Designing a minibinder against an Acuticoccus response regulator

An isoleucine sits on a helix of the target, a response regulator from Acuticoccus, with leucines and a tyrosine nearby and acidic side chains around them. This patch is the site for a minibinder of 91 residues. All structures here are computed, and the effects on binding are estimates that no experiment has tested.

Target sequence: MTERSALMLLVEDNPADAILMEEAISGSGIQLVVVEGGVDACAYVNGQRPFEGAQRPDLIVLDLNLPDMNGKDVLATMKSSIGTRTIPVVVFSSSRASADVDETYELGANSYMQKPLELGAYREVIDSLERFWFSAVRLPRSTQMGIA

Starting binder sequence: MKELLFEREKGDIKVLGYKESDDTLLLHLRVKGKEAKVTVKNGKIISSDIEKLPIKSLSKEDRAWFMMAALQALGKNISRASARKLAKYFR

The predicted pose of the binder on its target:
Amino acid sequence: MTERSALMLLVEDNPADAILMEEAISGSGIQLVVVEGGVDACAYVNGQRPFEGAQRPDLIVLDLNLPDMNGKDVLATMKSSIGTRTIPVVVFSSSRASADVDETYELGANSYMQKPLELGAYREVIDSLERFWFSAVRLPRSTQMGIA
Amino acid sequence: MKELLFEREKGDIKVLGYKESDDTLLLHLRVKGKEAKVTVKNGKIISSDIEKLPIKSLSKEDRAWFMMAALQALGKNISRASARKLAKYFR
């Protein structure tokens, strides 16, 4: 038996988009932590101030458009460290540029999901993210002792 | 000086977003012939009559669309706390 809820770390500076994600996963049992920039995202996964003792994310959802860092640099940083590289990273971005897609996969992203313009597609994308990463997939855990 | 920044519609639902000033947005919401306005200043809702809209008469799908359109119209110009308050009207 697991002793805690699955945690999604959402790296998103747009308050409206953060609330859309919160609404989409409401009732799923997934804990959501939102950080608004790349500096805080890196501090969170590394347990640095002010995130000492924070629960390790089971999934990171990363918007490339951040106010303080290039989102690709955030991705590269997370995938370069032995302590954080096993956390799946899903890029969820409004960018339609194929170069952005190619580069994020080269940097180690687990998937690239484009923010759709249509709401029906938006909800379906978020539902797919939830079903795949939190229902279908076994996620790595550093403290999984005696749990199936 | 009011500038139209956002316009989306679906059936009887219409969402218009206007920039009134550098720190103030005005959201016009329309459904089934009813109209409401939401004013956001410095990221905070300072005026709203959204409760008079018949949002509950919409399908679950249309309510979700309406919420997304309203939130997208405000974008980065609304605080997360105020965006959460706004979202509750569509549940």

The isoleucine is I19 of the target. In the starting model, the binder's first helix lays W65, M67, M68 and L71 across target I19, L20, E23, L119 and Y122. Its second helix gathers R80, A83 and R84 around I19. Binder K76, R80, R84 and R91 form salt bridges with target D13, E36, E22 and E23, respectively. Each round mutates the parent sequence, meaning the best design so far, and is compared with it.

Round 1. What happens with R to E at position 8, in the binder's first strand, together with L to M at position 71, in its first helix?

Prediction: The double mutant is expected to be a stronger binder, and it becomes the parent sequence. Binder R8 only grazes target L119, whereas E8 rests against it. M71 keeps the leucine's contact with target L20 but not with I19, and binder M68 gains target R123. A better fit around the target's leucines may be responsible, but neither mutation can be credited separately.

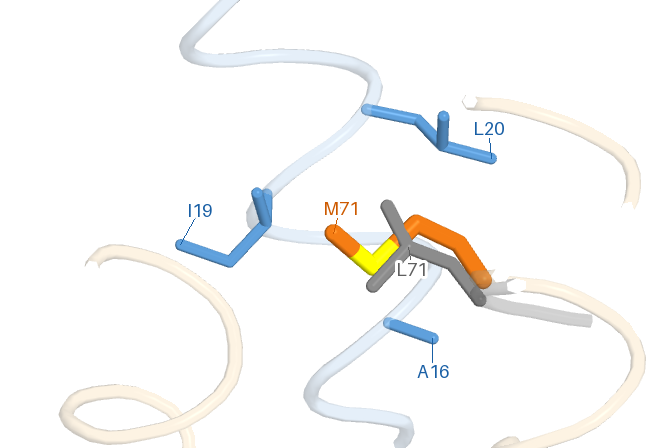
L to M at binder position 71 beside target A16, I19 and L20, with the old side chain in gray, the new one in orange and target residues in blue. These views use one predicted model apiece and draw its polar contacts as dashes; some don't hold up in repeat predictions, and the text doesn't count them.

Round 2. How does the binder respond to R to K at position 80, in its second helix?

Prediction: Predicted binding is much weaker, so R80 stays. The arginine lies against target I19 and V34 and pairs with E36, while lysine retains only I19. Binder E8 also loses target L119, and binder K76 loses P15. Since the charge is unchanged, arginine's longer reach and broad, flat tip probably matter here.

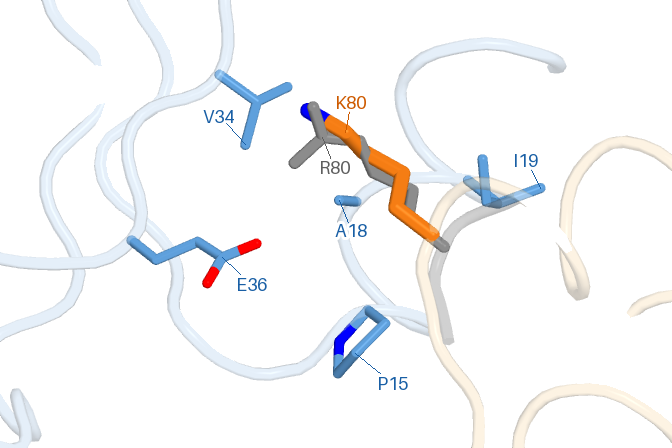
R to K at binder position 80, with target P15, A18, I19, V34 and E36.

Round 3. What follows from S to T at position 79, in the loop between the binder's helices?

Prediction: Predicted affinity is essentially unchanged, and the parent sequence keeps S79. Both residues only skim target P15. Threonine retains the hydroxyl and adds a methyl group, which seems to find little to engage.

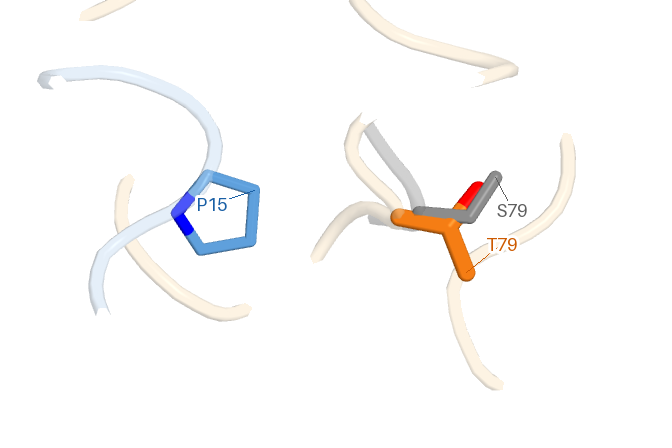
S to T at binder position 79, near target P15.

Round 4. What is the effect of A to M at position 64, in the binder's first helix?

Prediction: The mutation is disfavored by the calculation and is dropped. Alanine lies at the fringe of target R123, and the much longer methionine merely brushes R123 and E23. Meanwhile, binder E8 loses target L119. The added bulk appears to disturb the fit without making a firm contact of its own.

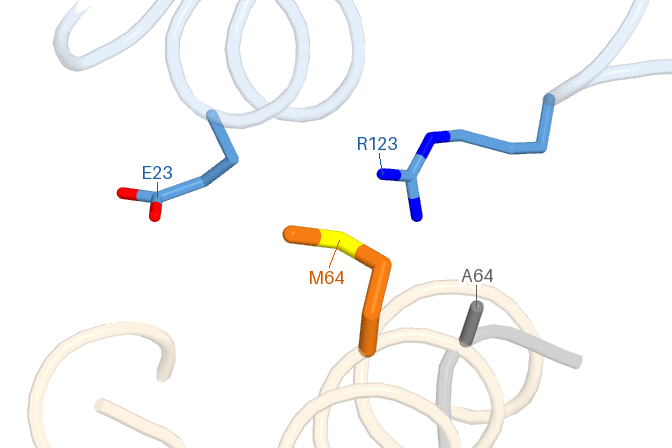
A to M at binder position 64, with target E23 and R123.

Round 5. What if the binder's loop takes both G to E at position 75 and I to D at position 78?

Prediction: This variant is expected to be a far weaker binder and is set aside. In the parent sequence, G75 lightly touches target N14, P15 and A16, and I78 just reaches P15. The variant cannot be placed reliably on the target, so its contacts are unknown. Added negative charge near target D13 and D17 could be costly, as could losing an isoleucine that may support the loop.

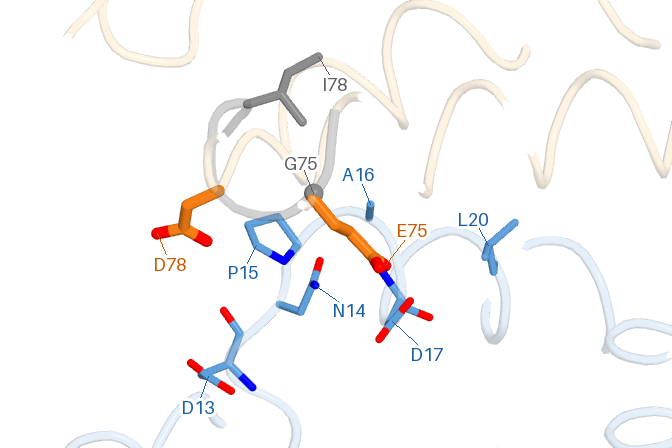
G to E at binder position 75 and I to D at position 78, overlaid on the parent's pose near target D13, N14, P15, A16 and D17.

Round 6. How does G to A at position 75, in the same loop, compare with the parent sequence?

Prediction: Predicted affinity decreases, and glycine remains. Alanine makes the same faint contacts with target N14, P15 and A16, while binder R84 adds packing against E22. These contacts do not explain the decline.

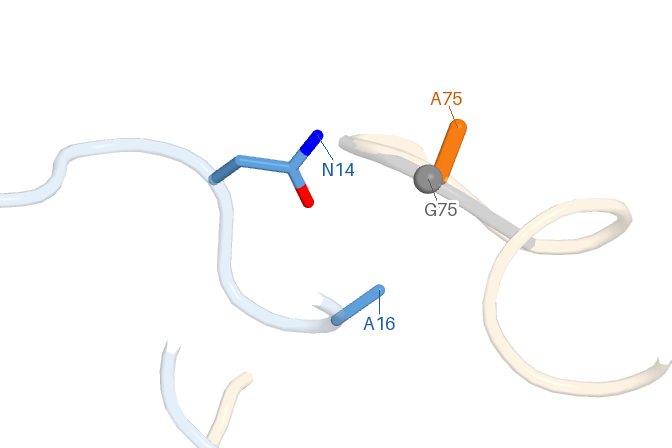
G to A at binder position 75, beside target N14 and A16.

Round 7. What comes of M to V at position 68, in the binder's first helix?

Prediction: Valine is predicted to stabilize the complex, and V68 joins the parent sequence. In the preceding model, methionine contacts target L20, Y122 and R123. Valine keeps L20 and Y122 and exchanges R123 for L119, while neighboring binder M67 gains L20. A compact, branched side chain may let the helix settle more snugly onto this hydrophobic patch.

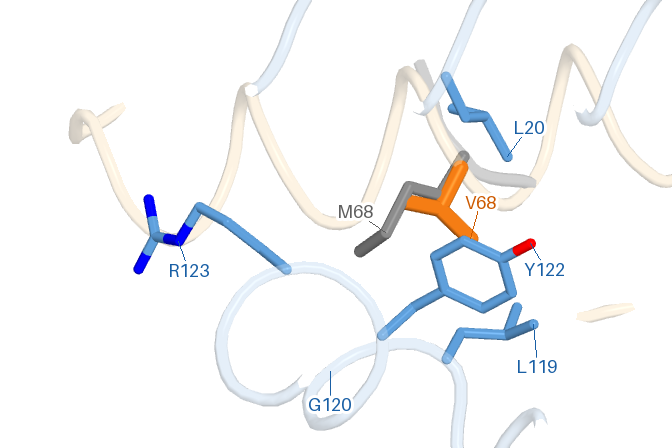
M to V at binder position 68, among target L20, L119, G120, Y122 and R123.

Round 8. What does G to D at position 75 do in the binder's loop?

Prediction: Predicted binding stays about the same, and the mutation is not kept. Aspartate forms a hydrogen bond to target N14, which glycine only grazes. That bond might offset a cost of giving up glycine's backbone freedom, something alanine could not do. A new hydrogen bond need not bring a net gain.

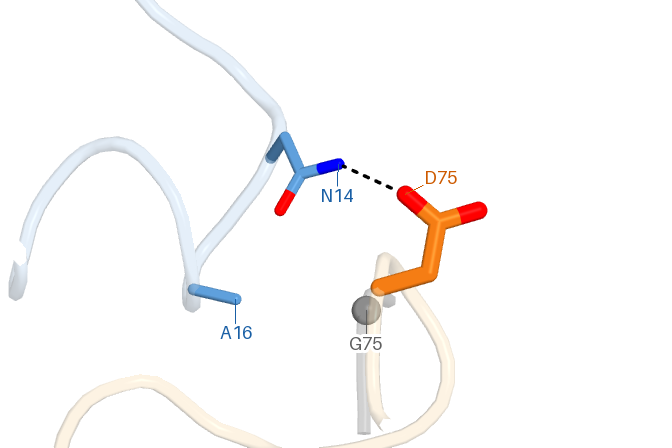
G to D at binder position 75, beside target N14 and A16.

Round 9. How does the design fare with R to K at position 84, in the binder's second helix?

Prediction: The calculation has no clear preference, so R84 stays. Lysine, like arginine, lies against target I19 and E22 and forms a salt bridge with E22. Binder R80 loses its bridge to target E36 at little apparent cost, which suggests that losing this bridge is not the whole explanation for round 2.

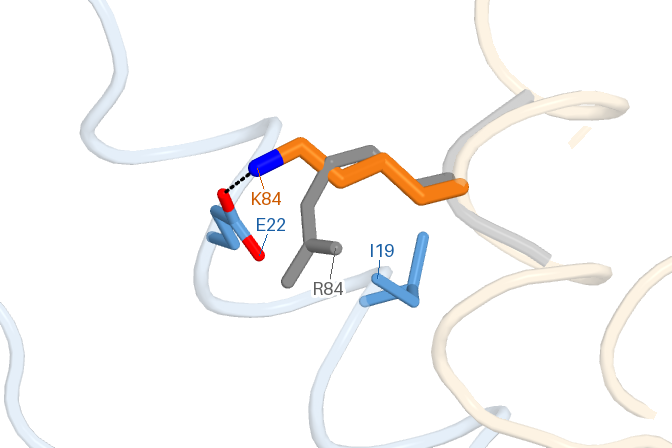
R to K at binder position 84, with target I19 and E22.

Round 10. What results from E to D at position 8 combined with R to G at position 91, the binder's last residue?

Prediction: The pair is predicted to destabilize the complex greatly, and neither mutation is kept. Binder E8 reaches target L119 and R91 pairs with target E23, but neither replacement holds a lasting contact. Aspartate is one carbon shorter than glutamate, and glycine has no side chain to form a salt bridge. Either loss, or both, could account for the result.

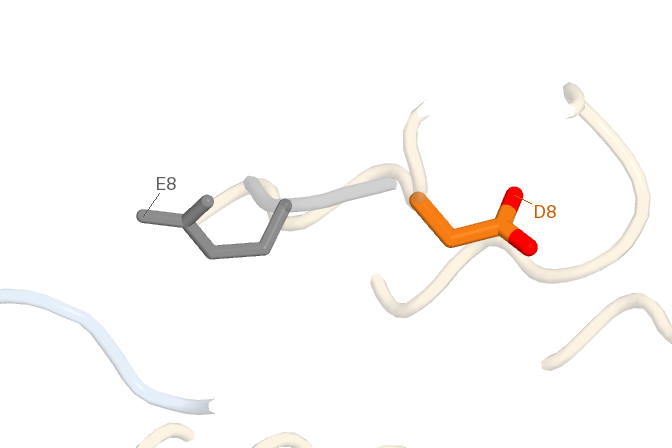
E to D at binder position 8, with the parent binder overlaid on the new pose and no target residue near enough to draw.

Round 11. What happens with A to P at position 83, in the binder's second helix?

Prediction: Predicted affinity decreases sharply, and A83 is retained. Alanine sits directly against target I19, while the proline variant has no dependable modeled placement. Proline lacks the backbone hydrogen used in helical bonding and has a bulkier ring, so it may distort the helix or crowd I19.

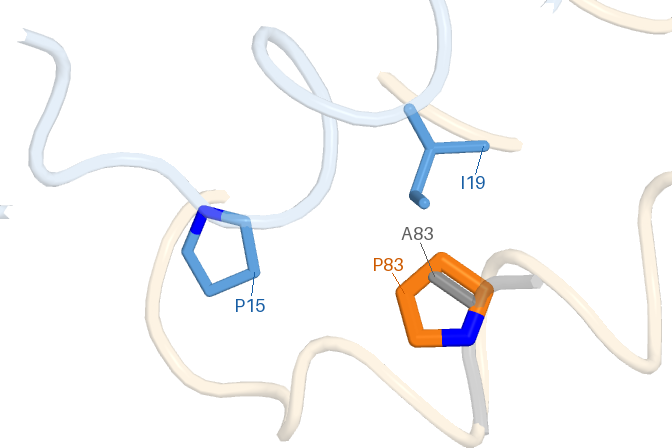
A to P at binder position 83, overlaid on the parent's pose beside target P15 and I19.

Round 12. What is the effect of Q to K at position 72, in the binder's first helix?

Prediction: Predicted binding is stronger, and K72 is carried into the parent sequence. Glutamine makes only glancing contact with target L119 and Y122. Lysine lies against Y122 and forms a salt bridge with target D17. It likely suits this boundary between hydrophobic and acidic surface because it offers a carbon chain to one and a positive tip to the other.

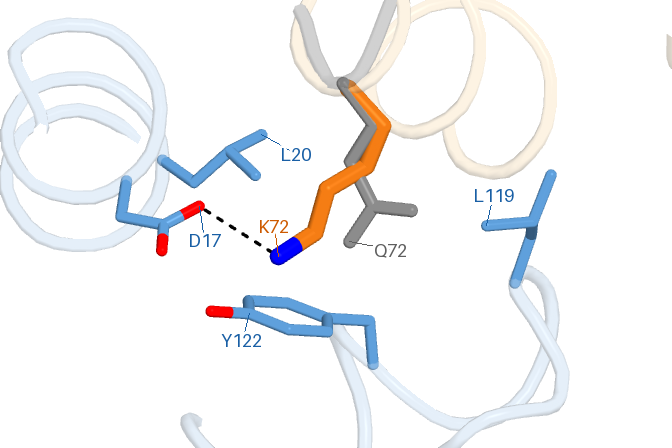
Q to K at binder position 72, with target D17, L20, L119 and Y122.

Round 13. How does the binder respond to E to S at position 8 along with M to S at position 71?

Prediction: The combination is strongly disfavored by the calculation and is discarded. In the current parent's model, binder M71 covers target A16, I19 and L20, and E8 meets L119. The variant's position on the target is too uncertain to assign contacts. A small, polar serine at 71 would plausibly leave hydrophobic surface uncovered, though position 8 may contribute too.

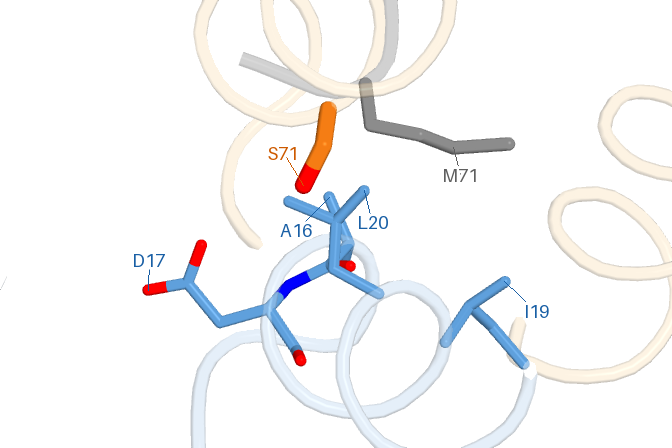
M to S at binder position 71, overlaid on the parent's pose with target A16, D17, I19 and L20.

Round 14. What follows from A to W at position 83, in the binder's second helix?

Prediction: The mutant is expected to be a much weaker binder, so alanine stays. No trustworthy arrangement of the complex emerges. Where alanine's methyl group meets target I19, there is probably no room for tryptophan's rings. Together with the proline result, this suggests a need for a small residue that suits a helix.

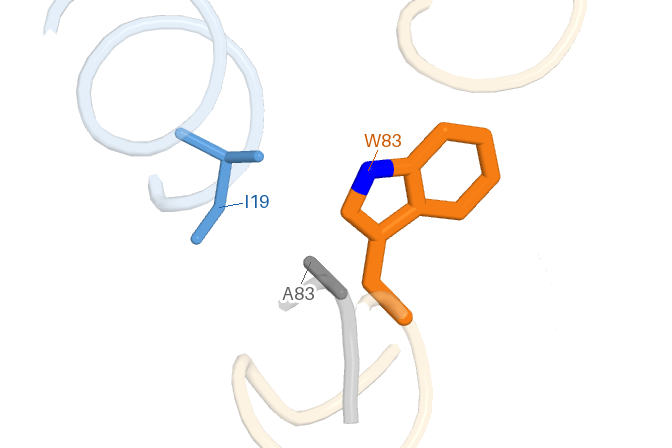
A to W at binder position 83, next to target I19.

Round 15. What comes of A to N at position 69, in the binder's first helix?

Prediction: Predicted binding is far weaker, and the parent sequence keeps A69. Alanine scarcely reaches target L119. Asparagine presses against it, as binder K72 now does, but binder E8 and W65 both lose it. A polar amide may be a poor substitute for those partners, especially tryptophan's broad ring.

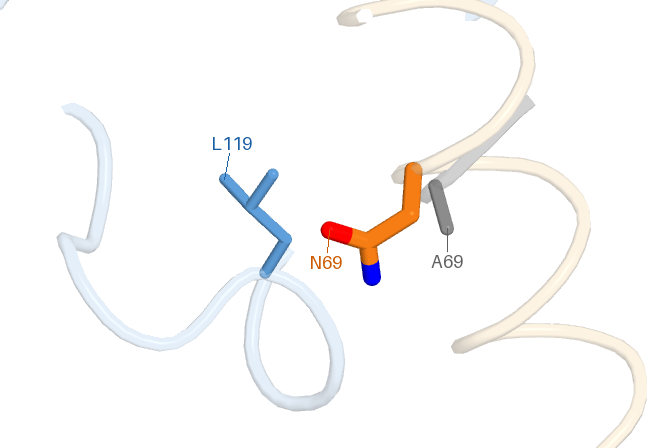
A to N at binder position 69, next to target L119.

Round 16. How does the design fare with W to Y at position 65, in the binder's first helix?

Prediction: Predicted affinity holds roughly level, and W65 remains. Tyrosine rests on target L119 just as tryptophan does, so either aromatic side chain seems able to cover this leucine.

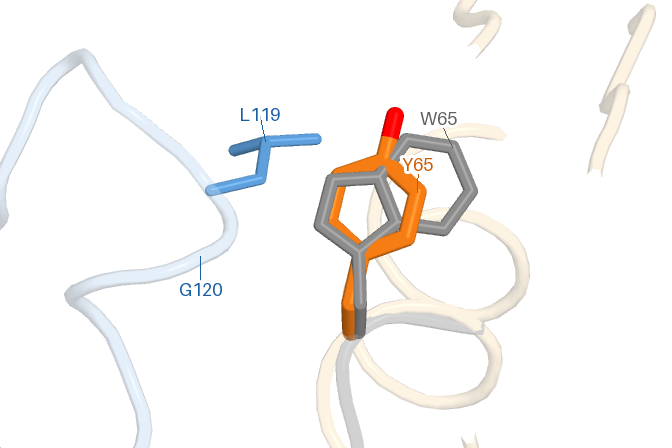
W to Y at binder position 65, with target L119 and G120.

The best design overall is the parent sequence established in round 12. It carries R to E at position 8, M to V at position 68, L to M at position 71 and Q to K at position 72. It is expected to be a much stronger binder than the starting design, and its interface is modeled with confidence.

Final binder sequence: MKELLFEEEKGDIKVLGYKESDDTLLLHLRVKGKEAKVTVKNGKIISSDIEKLPIKSLSKEDRAWFMVAAMKALGKNISRASARKLAKYFR

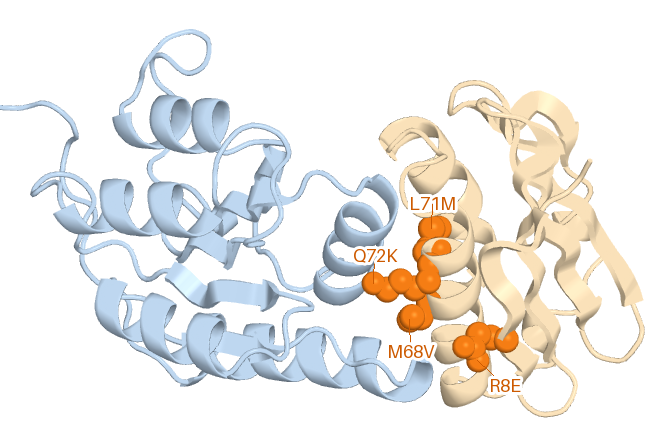
The whole final complex, with the target in pale blue, the binder in pale orange and side chains that differ from the start as orange spheres.

Against this target, the predictions favor a closely fitted hydrophobic center. On the binder's first helix, that means an aromatic residue at 65 for target L119, a compact valine at 68 for L20, L119 and Y122, and nonpolar side chains such as methionine at 67 and 71 over L20 and its neighbors. On the second helix, a small alanine at 83 suits target I19. Binder E8 beside L119 belongs to the favored arrangement, although its own contribution is never isolated.

Around that center, the favored design meets target acids with positive side chains: binder K72 with D17, K76 with D13, R80 with E36, R84 with E22 and R91 with E23. Position 80, which also covers target I19 and V34, strongly prefers arginine to lysine, while 84 accepts either. The case for K76 rests on modeled contacts alone, and R91 is changed only in a pair.

The predictions favor keeping binder positions 64, 69 and 83 small, and glycine or aspartate over alanine at 75. They argue against proline at 83, acids at both 75 and 78, and paired mutations that shorten E8 while removing the side-chain reach of M71 or R91.